# Side-chain changes in a nanobody directed at HypA

The surface covered by this nanobody is a largely helical patch on the hydrogenase maturation factor HypA from Calderihabitans maritimus, where hydrophobic side chains lie beside acidic ones. All structures are computed rather than measured, and each effect comes from comparing predicted interfaces.

Target sequence: MHEMSLMMQIFDIINQTISDYKVKKVKRVTLKVGKMSNVMPDSLSFCFEVLSEGTKCEGAELVIQETPLTGRCLDCQKEFTSEGFPLACPNCGSRNTRMIGGTELAIESIEAE

Starting nanobody: QVQLVESGGSLVQPGGSLRLSCAASGRTFRILAMGWFRQAPGKEREFVAAINWKTGSTNYADSAKGRFTLSRDNTKNTVYLQMNSLKPDDTAVYYCAAWVVDLSGGTNRTDQYWGQGTQVTVSS

Numbering runs sequentially along each chain, without an antibody scheme. Each mutant is made from, and compared with, the template, meaning the best design so far.

## T58→I

The change T58→I is predicted to loosen the binder's hold on the target. This CDR2 position only grazes target F46, whether it carries threonine or isoleucine. Replacing a hydroxyl with a hydrocarbon group adds no real packing, and the contacts do not explain the loss.

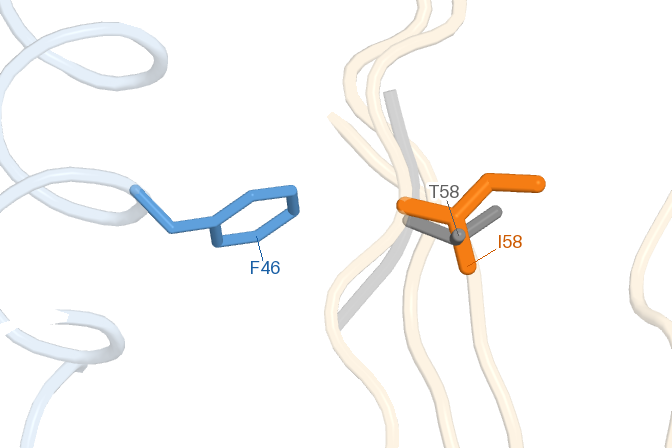
T58→I near target F46, with the old side chain in gray, the new one in orange and target residues in blue. In every panel, a dashed line is a polar contact in that particular model; the text goes by what most predictions agree on, which may be fewer bonds.

## R30→V

Relative to the template, R30→V is predicted to bind far worse. The CDR1 arginine forms a salt bridge with target E53, whereas the mutant cannot be placed reliably on the target. Valine is short and uncharged, so losing that ion pair is a plausible cause.

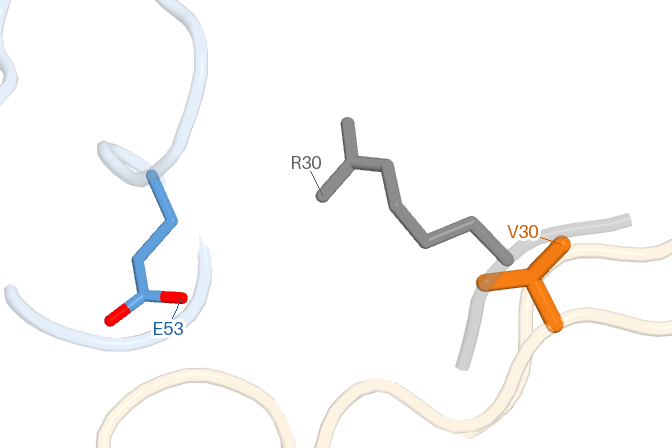
R30→V beside target E53.

## L32→I, I51→W and W99→L

Together, L32→I, I51→W and W99→L are expected to lower affinity sharply. In the template, L32 of CDR1 rests against target E53, I51 of CDR2 skims target F46, and W99 of CDR3 lies against target M4. No dependable binding mode emerges for the mutant, and this comparison cannot separate the effects of reshaping, enlarging and shrinking these side chains.

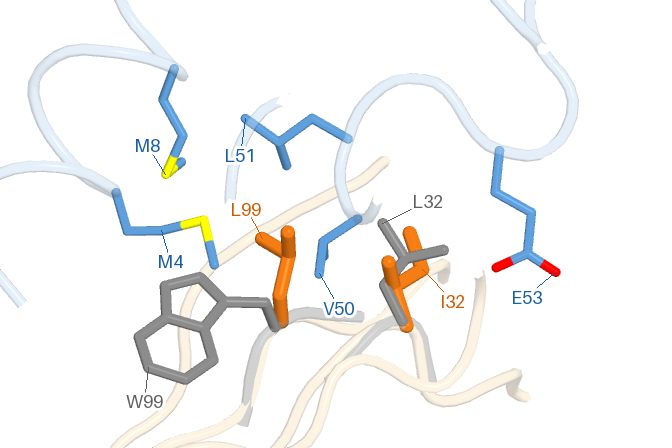
W99→L and L32→I, laid onto the template's pose, with target M4, M8, V50, L51 and E53.

## R30→S

R30→S is computed to be strongly unfavorable for binding. The arginine that pairs with target E53 gives way to a small hydroxyl side chain, and the complex becomes uncertain. Since serine fares as poorly as valine, polarity alone seems insufficient: the position probably needs arginine's reach, its charge or both.

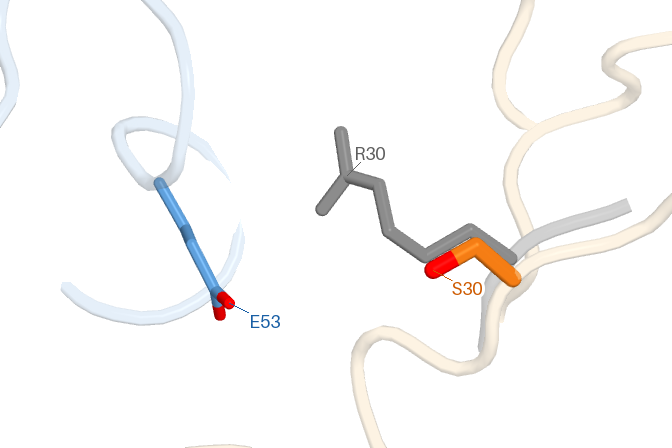
R30→S beside target E53.

## N59→K

With N59→K, binding is predicted to be better. The CDR2 asparagine lies against target M1 and F46 and hydrogen-bonds to target S43. Lysine gives up that bond but packs against M1, D42, S43 and F46. Its longer chain and positive charge may suit this acidic edge of the patch, although no salt bridge appears. The mutant becomes the template.

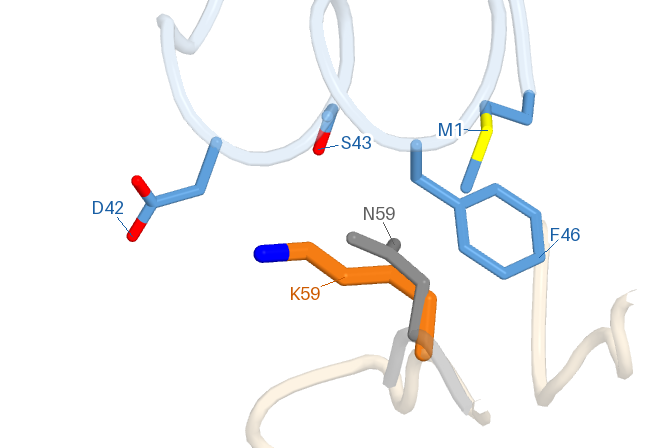
N59→K among target M1, D42, S43 and F46.

## N52→L

The N52→L mutant is expected to associate with the target far less readily than the template. The CDR2 asparagine sits against target F46 and V50, but with leucine the binder finds no convincing position. Hydrophobic neighbors might seem to invite leucine, yet the site may require the flat shape or hydrogen-bonding capacity of an amide.

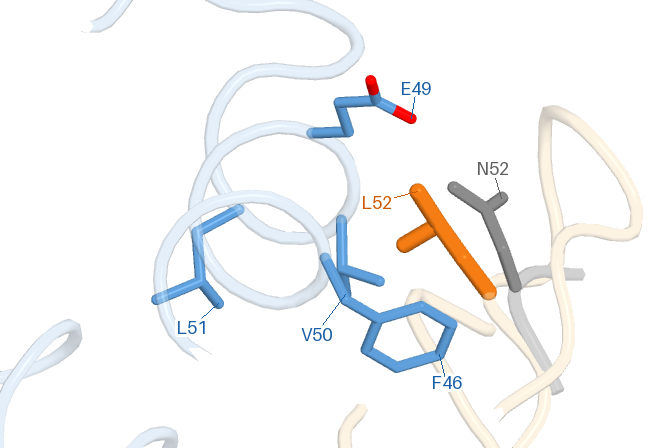
N52→L, laid onto the template's pose, with target F46, E49, V50 and L51.

## T110→W

T110→W weakens the modelled hold on the target. The CDR3 threonine only brushes target M8 and L51, while tryptophan packs against both and reaches target F11. Elsewhere, binder K59 gains a salt bridge with target D42 and leaves target M1. The bulky ring may shift the binder's seating, so that added contact does not yield a better fit.

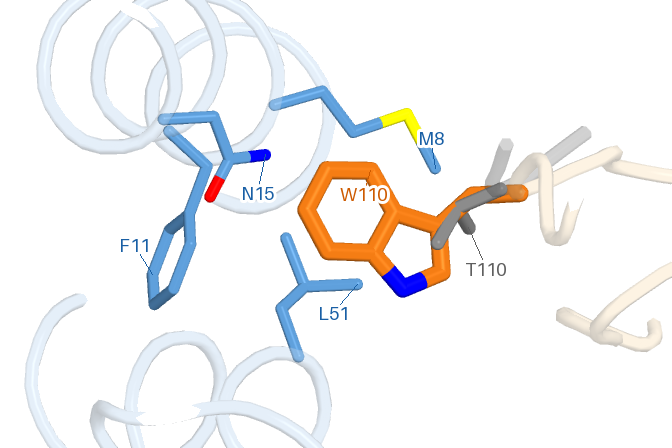
T110→W near target M8, F11, N15 and L51.

## S57→R, V100→A and D111→K

The mutant combining S57→R, V100→A and D111→K is predicted to bind better than the template. In CDR2, S57 hardly reaches target F46, whereas arginine lies against target F46 and E49 and forms a salt bridge with the latter. Positions 100 and 111 of CDR3 make no persistent target contact before or after. The added positive charge may complement the acidic surface, but no single change can be credited here. All three enter the template.

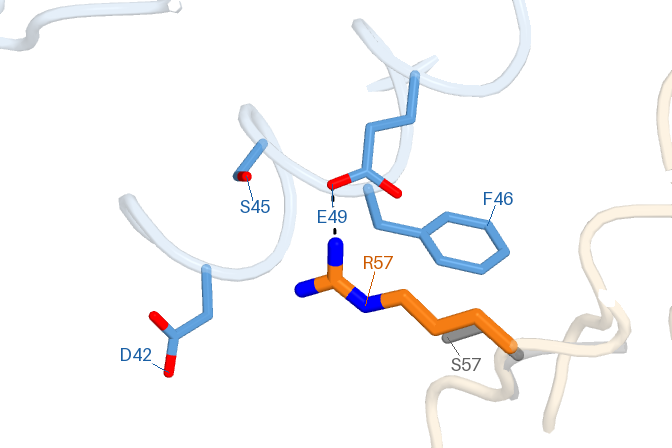
S57→R with target D42, S45, F46 and E49.

## L32→I

On its own, L32→I is predicted to reduce affinity greatly. In the current template, the leucine only grazes target V50, L51 and E53. Isoleucine packs against V50 and L51, while binder R57 loses its contact with target F46. Branching next to the backbone may disturb CDR1 or tilt the binder. This change could also have contributed to the earlier loss alongside I51→W and W99→L.

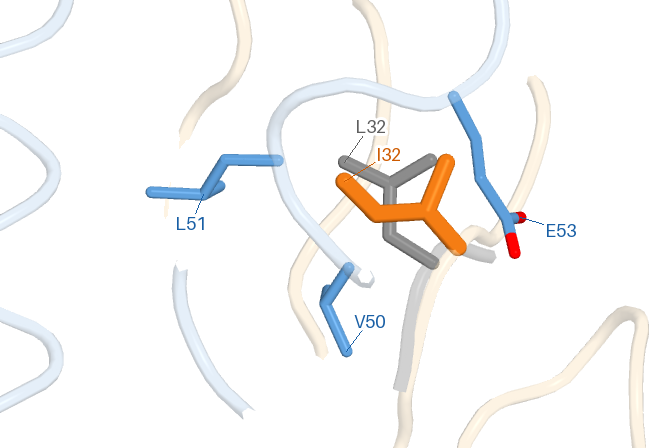
L32→I beside target V50, L51 and E53.

## A50→L

A50→L has essentially no computed effect on binding. Alanine and leucine at this CDR2 position both pack against target F46, and the mutant adds a hydrogen bond from binder N52 to target E49. The site apparently accommodates a larger aliphatic group without rewarding it. The template keeps alanine.

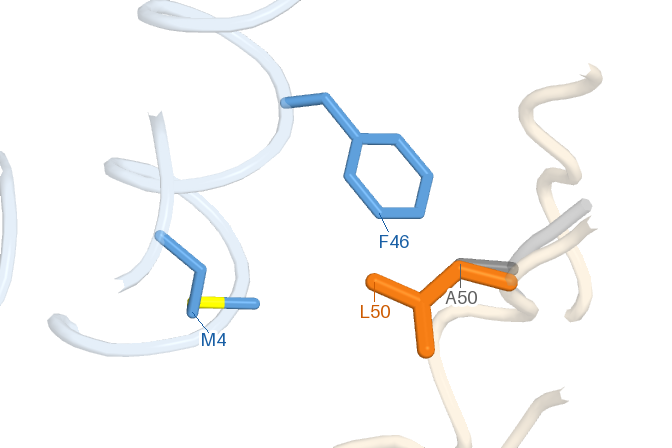
A50→L near target M4 and F46.

## F29→S

If F29→S is introduced, binding is expected to be poorer. Neither residue at this CDR1 position makes lasting contact with the target. However, binder R30 loses its salt bridge with target E53, while binder T110 settles against target L51. The phenylalanine may therefore support the loop shape that presents R30.

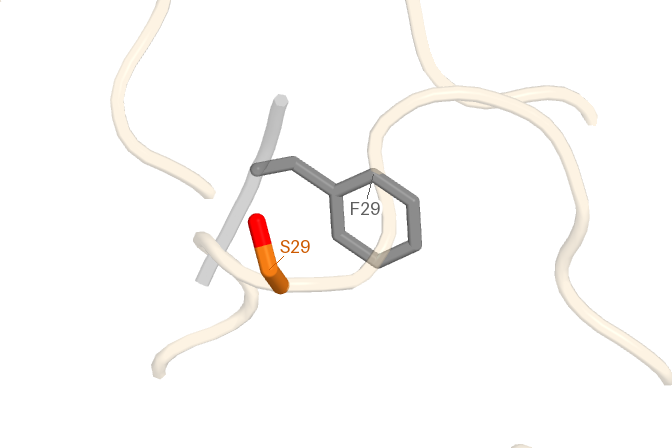
F29→S, with no target residue close enough to be drawn.

## R57→S

The reversion R57→S is predicted to associate about as readily as the template. Serine gives up the salt bridge with target E49 and retains only a glancing contact with target F46. Arginine thus seems dispensable, which suggests that the earlier gain owes more to V100→A, D111→K or both, in a way the contacts do not reveal. The template retains R57.

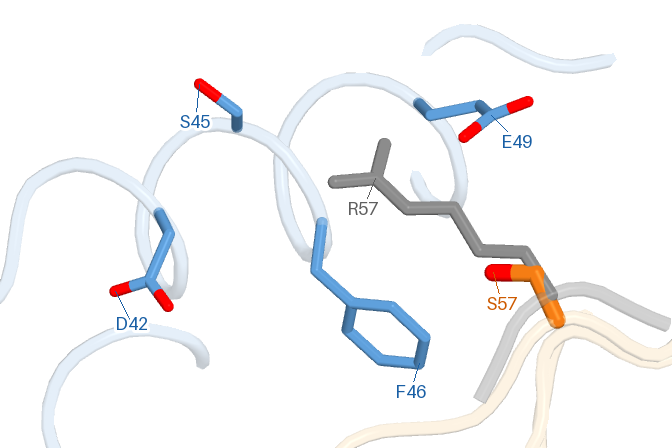
R57→S with target D42, S45, F46 and E49.

## K59→R

K59→R leaves the predicted hold neither clearly tighter nor looser. Arginine keeps lysine's packing against target D42, S43 and F46, loses target M1 and hydrogen-bonds to S43. Binder N52 also gains a hydrogen bond to target E49, while binder R57 leaves F46. Either long, basic side chain seems to suit the site, and lysine stays.

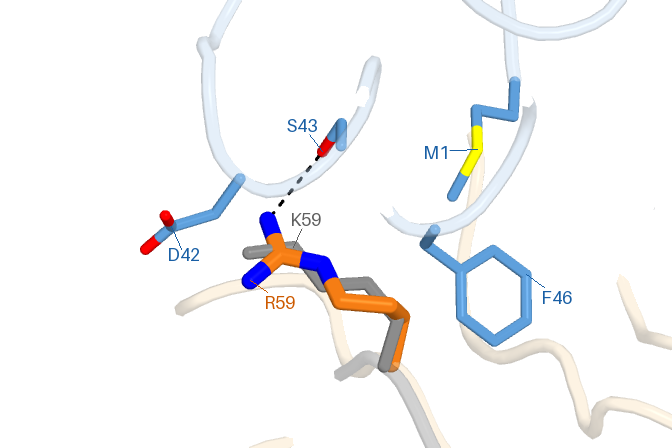
K59→R among target M1, D42, S43 and F46.

## I31→N, R57→N and T110→I

Compared with the template, the combination of I31→N, R57→N and T110→I is predicted to bind much worse. Position 31 in CDR1 has no stable target contact with either residue. N57 replaces arginine's packing and salt bridge with a hydrogen bond to target E49, and I110 packs against target M8 and L51, which threonine only brushes. Since serine is tolerated at 57, the lost salt bridge alone is an unlikely explanation, but the cause remains unresolved.

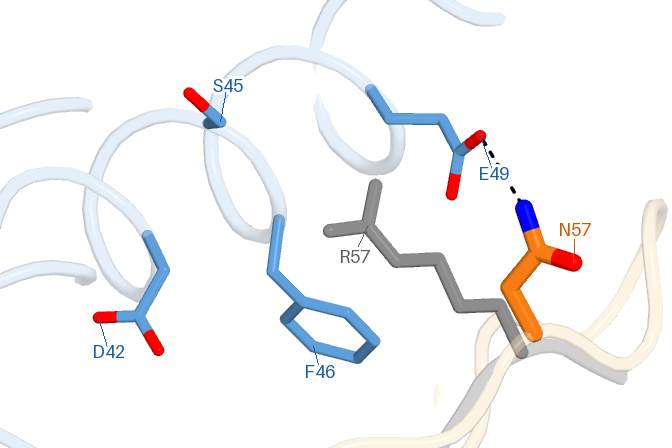
R57→N with target D42, S45, F46 and E49.

## A33→D

A33→D is modelled as strongly affinity-lowering. The CDR1 alanine fits against target V50, and with aspartate no trustworthy complex is obtained. A larger, charged group would probably be costly to bury against valine, particularly on an already acidic surface.

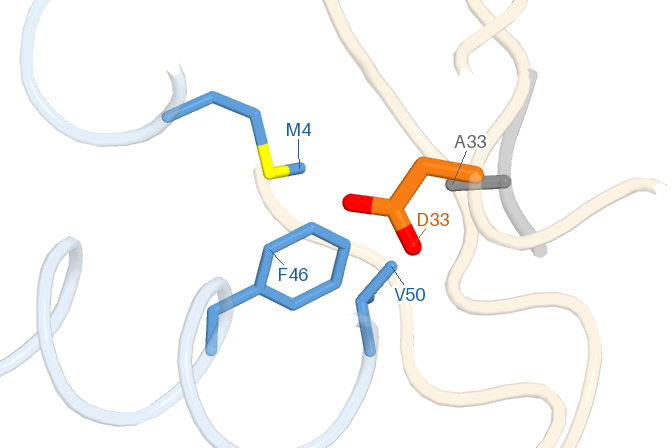
A33→D, laid onto the template's pose, with target M4, F46 and V50.

## R57→K, T58→S and W99→G

Jointly, R57→K, T58→S and W99→G are predicted to be highly unfavorable. In the template, R57 engages target F46 and E49, T58 skims target F46, and W99 rests on target M4. The mutant's placement is too uncertain to assign contacts. The first two changes are conservative, so removal of the tryptophan ring is a reasonable suspect, although W99 is never changed alone.

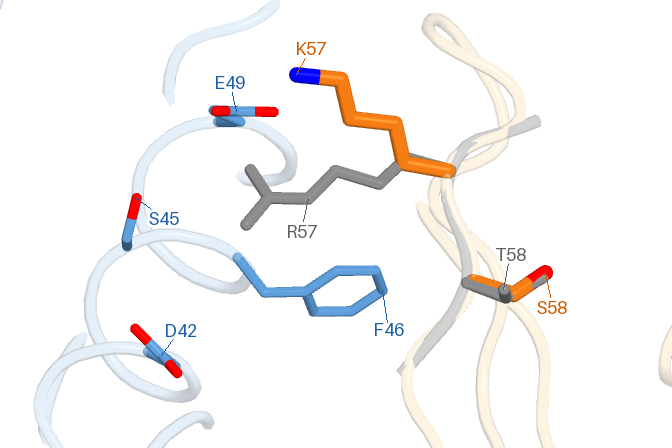
R57→K and T58→S, laid onto the template's pose, with target D42, S45, F46 and E49.

## The resulting design

The best design carries S57→R, N59→K, V100→A and D111→K. It is predicted to bind far better than the starting nanobody, with a confidently modelled interface.

Final sequence: QVQLVESGGSLVQPGGSLRLSCAASGRTFRILAMGWFRQAPGKEREFVAAINWKTGRTKYADSAKGRFTLSRDNTKNTVYLQMNSLKPDDTAVYYCAAWAVDLSGGTNRTKQYWGQGTQVTVSS

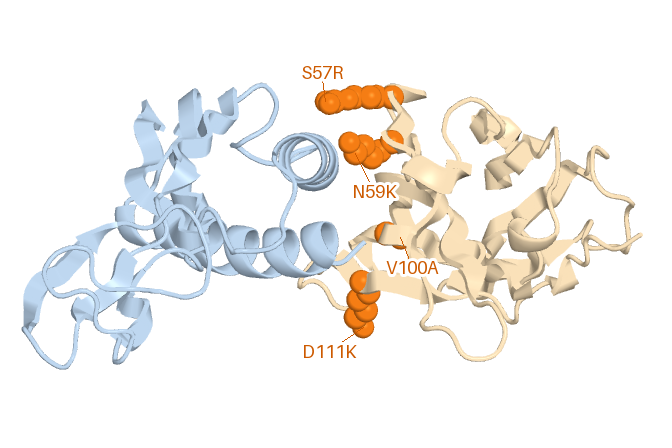
The whole final complex, with the target in pale blue, the binder in pale orange and the side chains that differ from the start as orange spheres.

## What the target asks of a binder

The predictions favor a close fit over the target's hydrophobic center. Binder A33 meets target V50 and appears to need a small, uncharged side chain. Binder N52 lies against target F46 and V50 and is better kept as asparagine than leucine, while position 50 accepts alanine or leucine against F46. Framework F37 and F47 cover target M1, and binder W99 covers target M4, although their individual contributions are untested.

Around this center, the predictions favor long, basic side chains: R30 facing target E53, and lysine or arginine at 59 beside target D42, S43 and F46. Binder K54 pairs with target E58 but is never varied, and the salt bridge from binder R57 to target E49 appears optional. Binder F29, L32 and the A100/K111 pair are worth retaining despite little direct contact.

The predictions disfavor short, neutral residues at binder position 30, an acid at 33, isoleucine at 32 or 58, and tryptophan at 110. On this surface, extra hydrophobic contact does not by itself improve predicted binding.